# Antibody Fv replacements against a PqqD family protein

The target is a PqqD family protein from Rhodobacterales, possibly a single domain of it.

Target sequence: MKLSLHDIIEKREHQLEADIGPETLMMRVESGHYFSVEETGQAIWRSIEGSTSVSGIIDLLLAEYDVDRGICEVQTMSFLNDLLDHGLIIRVGTNETLSGSGE

Starting Fv, with heavy chain (HC) and light chain (LC) each numbered sequentially: VH: EVQLVESGGGLVQPGGSLRLSCAASGFTSGGSPSHWVRQAPGKGLEWVASIFPVFGLTSYADSVKGRFTISADTSKNTAYLQMNSLRAEDTAVYYCARLVPSKRSSGFGLFGLSKDYWGQGTLVTVSS VL: DIQMTQSPSSLSASVGDRVTITCRASQSDSIWFAWYQQKPGKAPKLLIYSADTLGSGVPSRFSGSRSGTDFTLTISSLQPEDFATYYCQQYTGLRWTFGQGTKVEIK

Structure prediction before any mutation:
Amino acid sequence: MKLSLHDIIEKREHQLEADIGPETLMMRVESGHYFSVEETGQAIWRSIEGSTSVSGIIDLLLAEYDVDRGICEVQTMSFLNDLLDHGLIIRVGTNETLSGSGE
Amino acid sequence: EVQLVESGGGLVQPGGSLRLSCAASGFTSGGSPSHWVRQAPGKGLEWVASIFPVFGLTSYADSVKGRFTISADTSKNTAYLQMNSLRAEDTAVYYCARLVPSKRSSGFGLFGLSKDYWGQGTLVTVSS
Amino acid sequence: DIQMTQSPSSLSASVGDRVTITCRASQSDSIWFAWYQQKPGKAPKLLIYSADTLGSGVPSRFSGSRSGTDFTLTISSLQPEDFATYYCQQYTGLRWTFGQGTKVEIK
Repeated sequence: MKLSLHDIIEKREHQLEADIGPETLMMRVESGHYFSVEETGQAIWRSIEGSTSVSGIIDLLLAEYDVDRGICEVQTMSFLNDLLDHGLIIRVGTNETLSGSGE
Repeated sequence: EVQLVESGGGLVQPGGSLRLSCAASGFTSGGSPSHWVRQAPGKGLEWVASIFPVFGLTSYADSVKGRFTISADTSKNTAYLQMNSLRAEDTAVYYCARLVPSKRSSGFGLFGLSKDYWGQGTLVTVSS
Repeated sequence: DIQMTQSPSSLSASVGDRVTITCRASQSDSIWFAWYQQKPGKAPKLLIYSADTLGSGVPSRFSGSRSGTDFTLTISSLQPEDFATYYCQQYTGLRWTFGQGTKVEIK
């Protein structure tokens, strides 16, 4: 199931990671599957600290990079959904909708 | 240019030992896994052992567990296979392989392993 | 662990033929499935990774597909240089499993 901008995500437990300069290597302990992220993907991966909103990640990228919001959202969501599909992150909630505040 | 070169093969008697080396050049990352695959004469490919040096993890085929030890020297970008208690059925060409994560053309790298590099192979013959 | 059953073990074909080789996995890990080509005296060469994606420099006449635990390599129009042995492979982290191989020979 695809992520939405209001979803809250976390890095999944039981994985190893090592930053080796141009990339971060990651391995799922149970399966032994391993992965690499680089470039903007490294920045996105590093921005996931505890429970992190999808929209918060996009806002961070827009503040740091000169990129169109529409393009940033599409590419960031594609990357995060790839992480979700490979079990590297999990959905842990929905921020604004669950709180009901402000709407 | 990425290259893998195996060395250390030869003729050995049953019960003997050999140490194979796999020297890598042209790699930008020394932390990714290395693999040994063997092929007995006229037979198919058989995986032997793997090491993921950055995490200190190893895995072995049941046929070699307890007799073979894989290791790596990341400063030399070299993997090793120590083969002890050799048997006639260990006779094979031994290849080393390394898998690297593929880059996406868009700059958002994820990262199924899509590239492999193989050496030319080194022959191990176990015979009395 | 994972068993890979590859068929046929050999086949004879003519240049221009469509060739299909199948591999069945005892357990599925679709993202980490590959096909390799090997010619006598040479190391294996990656053809297909992630079940259906061409390796670098691999001609488009090669294609891969998946249905459940069944994986298929297709050569749409066999060329003289395609006479070789083909192996399927599944790997899970540090453990690899190869099929038995399919030898494609000149008819």

Every binding outcome here is computed from predicted structures, and nothing is measured.

## HC L57->R

HC L57, in CDR-H2, packs against target M27. If tested, the arginine mutant should come out ahead of the starting design, and it becomes the parent. HC R57 still rests on target M27. Its long stem can plausibly stand in for leucine while the charged tip faces water, but no new contact explains the gain.

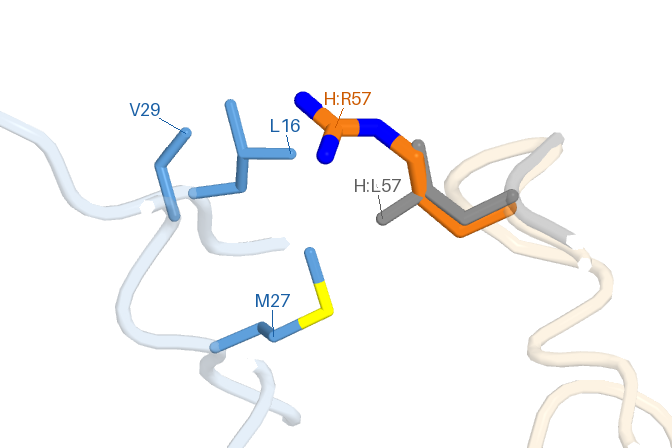
HC L57->R near target L16, M27 and V29, with the old side chain gray, the new one orange and target residues blue. These views use one predicted model apiece and draw its polar contacts as dashes; some don't hold up in repeat predictions, and the text doesn't count them.

## HC G109->R

HC G109, in CDR-H3, only grazes target S36, V37 and F79. Predicted binding of this mutant is weaker than the parent's, so glycine stays. The arginine brushes target S36, V37 and E38 without forming a salt bridge. The loop may depend on backbone angles that come most easily to glycine.

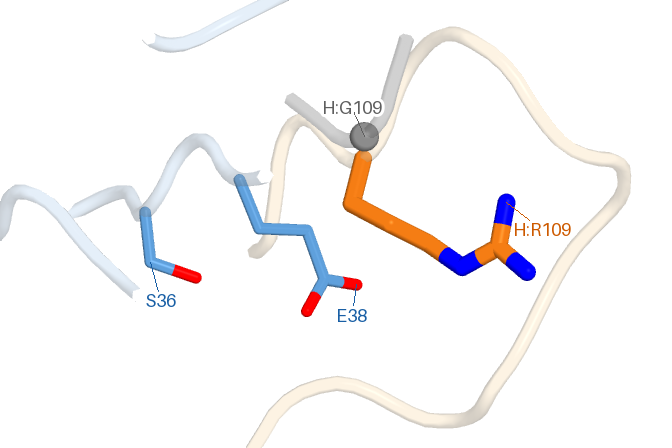
HC G109->R with target S36 and E38.

## HC P101->Q

HC P101, in CDR-H3, lies against target S36. The replacement gives a predicted loss of affinity and is dropped. Glutamine keeps the same contact, so the cost may lie in losing the proline ring, which restricts the backbone and could hold the loop in shape.

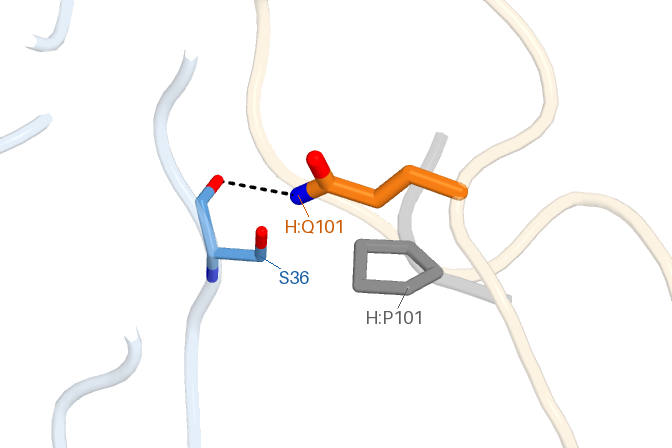
HC P101->Q beside target S36.

## LC T92->Q

LC T92, in CDR-L3, makes only glancing contact with target S31 and H33. Predicted affinity is about the same with glutamine, and the parent is kept. LC Q92 just reaches target S31. Exchanging one neutral polar side chain for another seems to matter little at this edge of the interface.

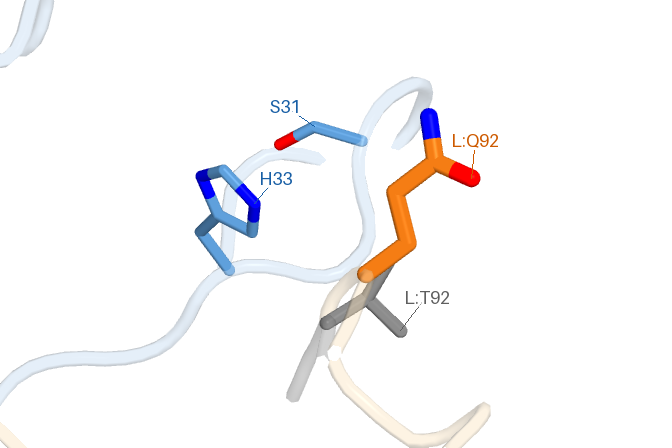
LC T92->Q with target S31 and H33.

## HC R57->W

HC R57 rests on target M27. With tryptophan here, the binder likely ranks below the parent, so arginine stays. The indole reaches target L16, M27 and V29, but HC P101 loses target S36 and HC F108 loses target I44. Fitting a rigid, bulky ring here may shift the Fv at the expense of CDR-H3.

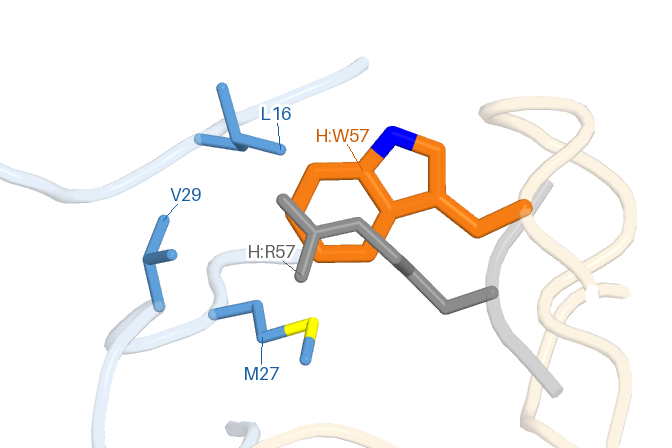
HC R57->W among target L16, M27 and V29.

## HC G112->I

HC G112, in CDR-H3, has no persistent contact with the target. The isoleucine mutant is expected to bind more strongly and becomes the parent. HC I112 packs against target F35 and H86. A branched hydrocarbon suits these ring side chains and probably fills space that glycine leaves empty.

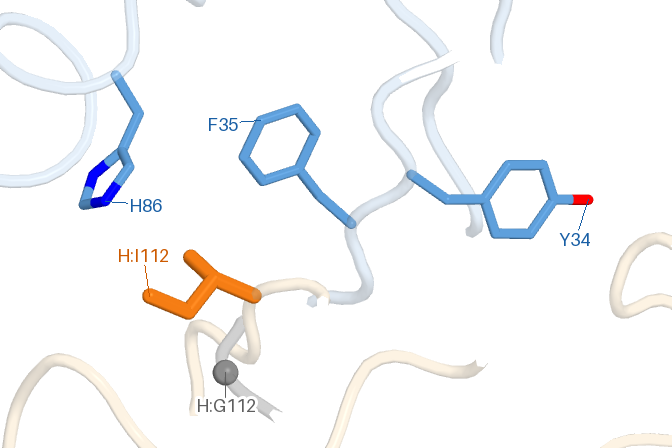
HC G112->I with target Y34, F35 and H86.

## HC F108->L

HC F108, in CDR-H3, sits against target T40, I44, Q75 and F79, all on helices. Modelled binding is weaker with leucine, and the parent stands. HC L108 keeps target T40, Q75 and F79 but no longer reaches I44. Although still hydrophobic, leucine seems too small to fill this site as the phenyl ring does.

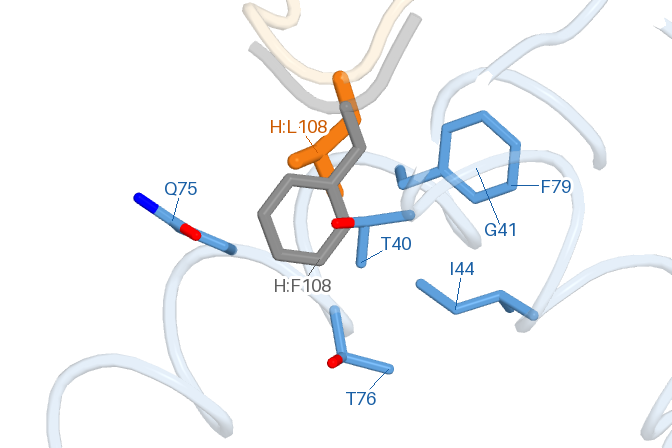
HC F108->L amid target T40, G41, I44, Q75, T76 and F79.

## LC W32->D

LC W32, in CDR-L1, covers target E30, S31 and H33 in the current parent. The predicted result is an affinity loss, so tryptophan is retained. LC D32 holds no steady contact with the target. The short carboxylate cannot supply the indole's broad surface, and target E30 may also repel it.

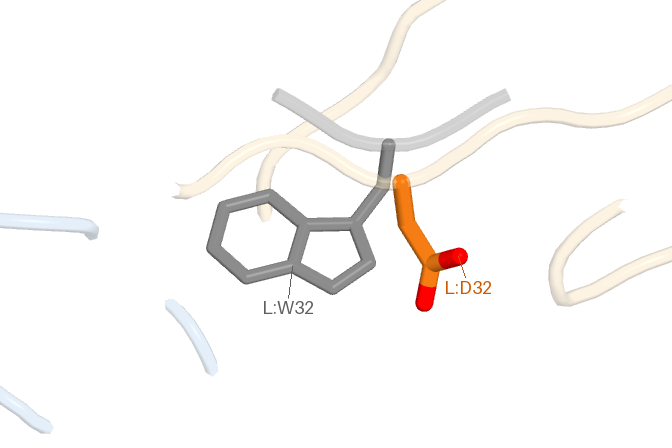
LC W32->D, with the parent laid onto the mutant's pose and no target residue near enough to draw.

## HC F52->L

HC F52, in CDR-H2, packs against target M27 and Y34 on the strands. Predicted affinity is greatly diminished, and the replacement is not kept. Leucine touches only target M27, while HC P101 loses target Y34 and F35. The flat ring probably fits the methionine and tyrosine better and helps seat the neighbouring loop.

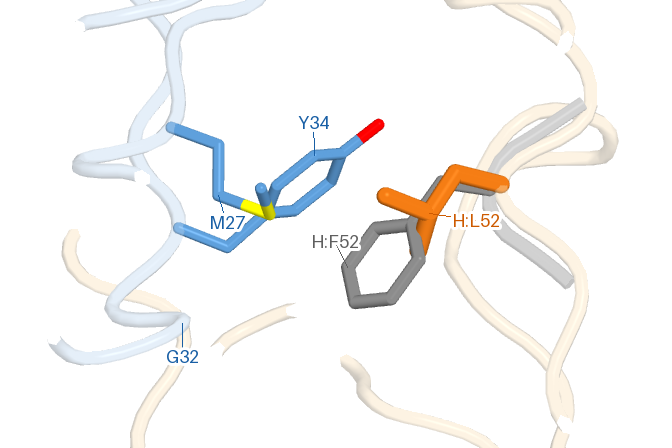
HC F52->L with target M27, G32 and Y34.

## HC F55->Y

HC F55, in CDR-H2, is surrounded by target L16, E17, A18, L25, M26, M27 and Y34. With tyrosine, the binder likely ranks far below the parent, which stays.

HC Y55 hydrogen-bonds to the backbone of target E17 and A18, but packs only on L16 and E17. HC S32 gains target Y34, and HC R57 loses target M27. The hydroxyl appears to draw the ring out of a snug, mostly nonpolar pocket, a cost that the hydrogen bonds do not repay.

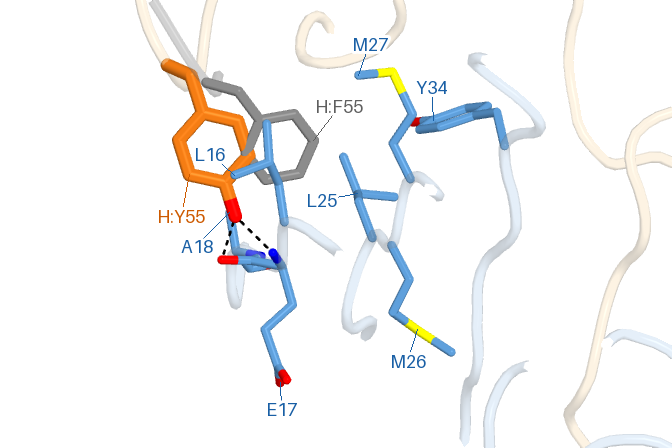
HC F55->Y at target L16, E17, A18, L25, M26, M27 and Y34.

## HC F52->L + HC F55->W

HC F52 touches target M27 and Y34, and HC F55 fills the adjacent pocket. If tested, this double mutant should fall far behind the parent, and neither replacement is kept.

HC L52 retains only target M27. HC W55 packs on target L16, E17, L25, M27 and Y34 and hydrogen-bonds to the E17 backbone. The light chain gains contacts at target V29 and S31, while HC R57 and HC P101 lose packing. Since HC F52->L alone brings a large predicted loss, the tryptophan's own effect is unclear.

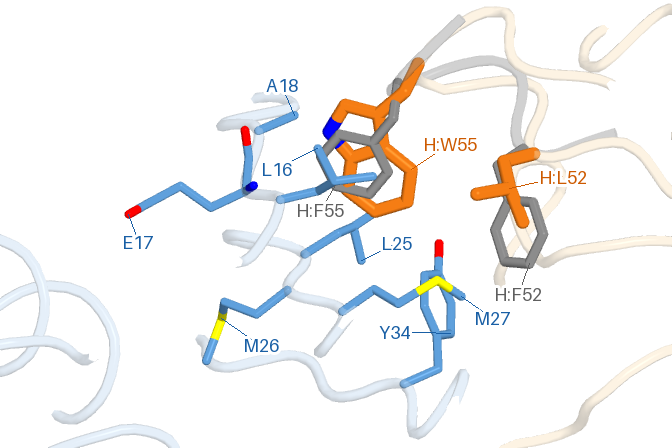
HC F52->L + HC F55->W with target L16, E17, A18, L25, M26, M27 and Y34.

## HC F55->G

The HC F55 ring spans the pocket around target L16, L25, M27 and Y34. Computed binding is weaker with glycine, so the parent continues. HC G55 makes no lasting contact, HC R57 loses target M27, and LC Y91 picks up target S31. Lost nonpolar burial is the likely cause. The penalty is smaller than with tyrosine, suggesting that an ill-fitting ring can cost more than an empty pocket.

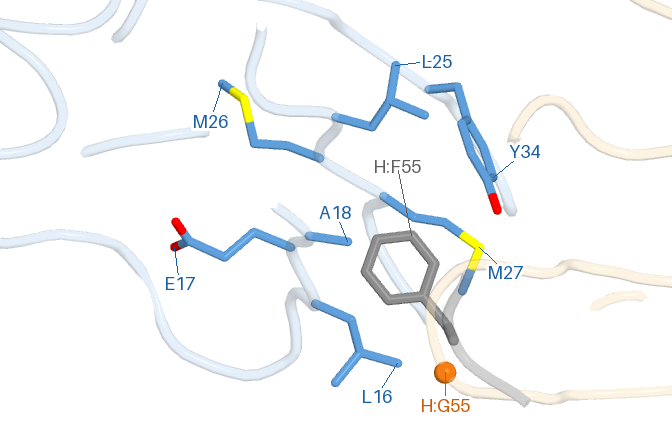
HC F55->G with target L16, E17, A18, L25, M26, M27 and Y34.

## HC S105->R + HC G109->S

In CDR-H3, HC S105 has no steady target contact, and HC G109 skims target S36, V37 and E38. The pair gives a predicted affinity loss and is set aside. HC R105 finds no partner, and HC S109 lightly touches target S36, V37 and F79. A preference for glycine at HC 109 would fit both this and the earlier arginine mutant, but the two replacements cannot be separated here.

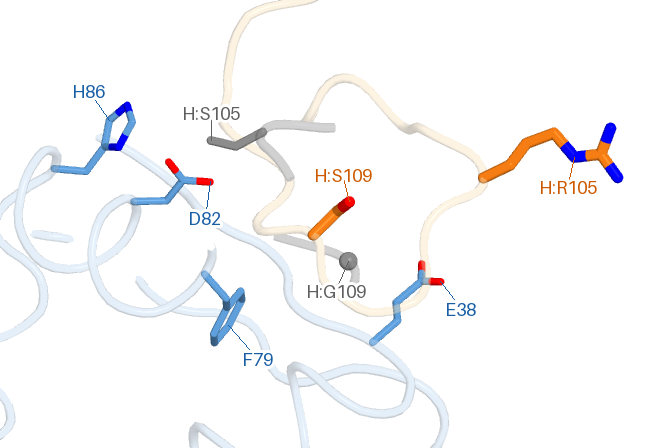
HC S105->R + HC G109->S with target E38, F79, D82 and H86.

## HC F111->I

HC F111, in CDR-H3, forms a backbone-to-backbone hydrogen bond with target S36 and packs on target E38. Predicted affinity drops sharply, and the parent is unchanged.

Isoleucine loses both interactions and only grazes target Y34 and F35. HC R104 gains a salt bridge to target E38, HC R57 moves from target M27 to L16, and HC P101 loses target F35. Swapping a flat ring for a side chain that branches beside the backbone may disturb the loop's pairing with the target strand.

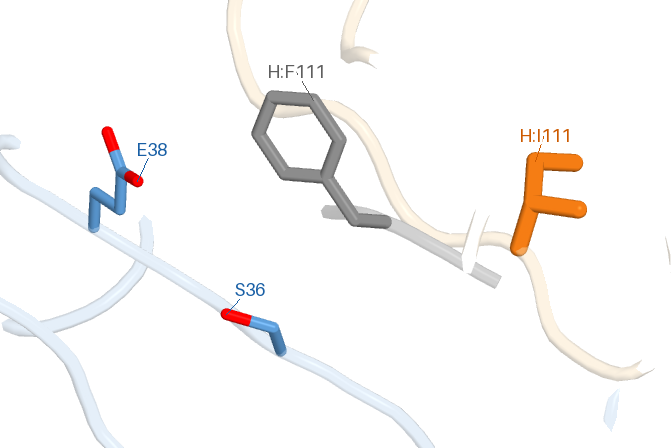
HC F111->I with target S36 and E38.

## HC F52->L + HC S105->G

HC F52 lies against target M27 and Y34, whereas HC S105 has no regular partner. With both replacements, the binder likely ranks far below the parent, and neither is carried forward.

This time HC L52 touches both target M27 and Y34, HC G105 brushes target E38, and HC R57 loses target M27. All three mutants carrying HC L52 fare much worse in the predictions, so merely reaching target Y34 seems no substitute for the aromatic ring. The effect of the glycine is unresolved.

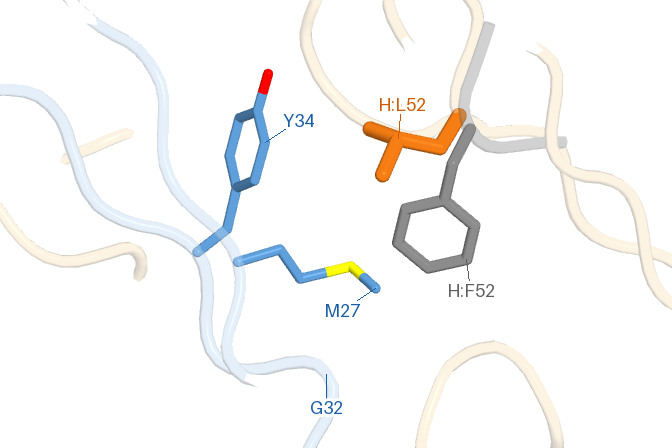
The HC F52->L replacement of this pair, with target M27, G32 and Y34.

## HC R104->F

HC R104, in CDR-H3, forms a salt bridge with target D82 in the starting design but has no steady contact in the parent. The mutant should come out behind the parent, so arginine stays.

HC F104 packs on target D82 and H86, LC Y91 gains target S31, and HC R57 loses target M27. The added packing does not explain the result. Positive charge may be useful near acidic target residues even without a fixed partner.

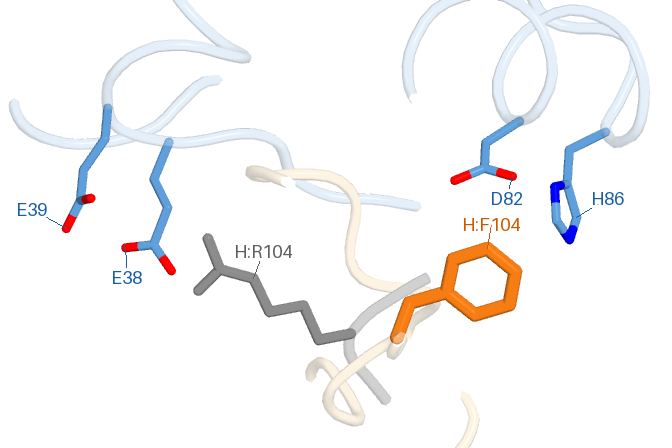
HC R104->F with target E38, E39, D82 and H86.

## HC F55->N + LC G93->A

HC F55 occupies its pocket on the target strands, and LC G93, in CDR-L3, shares a backbone hydrogen bond with target E30. Predicted binding is far weaker than the parent's, and the pair is discarded. The complex cannot be placed with confidence, so no new contacts can be assigned. Polar asparagine probably suits the pocket poorly, though alanine could also strain CDR-L3.

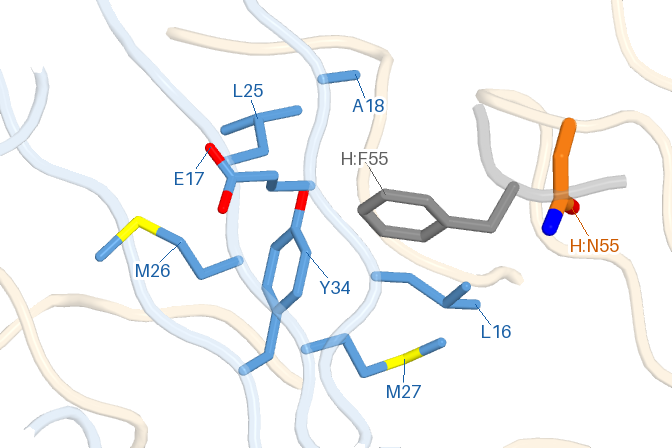
The HC F55->N replacement of this pair, with target L16, E17, A18, L25, M26, M27 and Y34.

## HC F111->W + LC S50->T

HC F111 pairs its backbone with target S36 and rests on target E38, while LC S50, in CDR-L2, just brushes target H33. This mutant gives a predicted affinity gain and becomes the parent.

HC W111 keeps the backbone bond, packs on target S36 and E38, and adds a hydrogen bond to E38. LC T50 has no steady contact, and HC F108 gains target G41. The indole, which offers both a flat face and an NH donor, is a plausible source of the gain, but neither replacement is assessed alone.

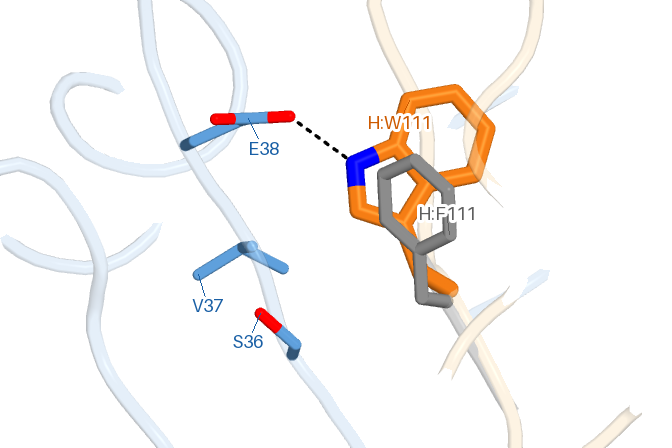
The HC F111->W replacement of this pair, with target S36, V37 and E38.

## The final design

The best design carries HC L57->R + HC F111->W + HC G112->I + LC S50->T. It is predicted to bind far better than the starting Fv, with a confidently modelled interface.

Final sequence: VH: EVQLVESGGGLVQPGGSLRLSCAASGFTSGGSPSHWVRQAPGKGLEWVASIFPVFGRTSYADSVKGRFTISADTSKNTAYLQMNSLRAEDTAVYYCARLVPSKRSSGFGLWILSKDYWGQGTLVTVSS VL: DIQMTQSPSSLSASVGDRVTITCRASQSDSIWFAWYQQKPGKAPKLLIYTADTLGSGVPSRFSGSRSGTDFTLTISSLQPEDFATYYCQQYTGLRWTFGQGTKVEIK

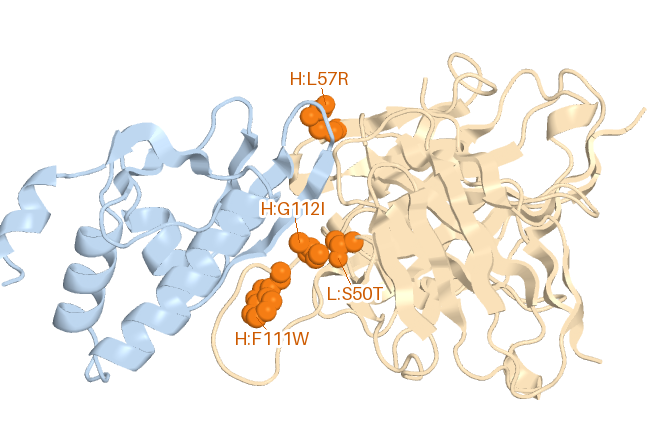
The whole final complex, with the target pale blue, the binder pale orange and side chains that differ from the start as orange spheres.

## What this target wants from a binder

On the target strands, the predictions favor phenylalanine at HC 52, against target M27 and Y34, and at HC 55, in the pocket around target L16, A18, L25 and M27. Beside them, arginine at HC 57 does better than leucine or tryptophan and, in the final model, hydrogen-bonds to the target V29 backbone.

In CDR-H3, they favor phenylalanine at HC 108 against the target helices, an aromatic residue at HC 111 with its backbone paired to target S36, and isoleucine at HC 112 against target F35. HC P101, HC R104 and HC G109 are best retained. HC L110 on target F35, L83 and L88, and the salt bridge from HC K103 to target E38, also line the final interface, though neither position is varied.

On the light chain, the predictions favor keeping LC W32 against target H33, while CDR-L3 hydrogen-bonds to the backbone of target S31 and G32. LC 92 tolerates either threonine or glutamine.

They disfavor shrinking the interface aromatics, putting a polar group into the HC 55 pocket, and placing an acid at LC 32. Extra contacts alone are a poor guide, since several mutants gain them while losing packing elsewhere and are predicted to bind more weakly.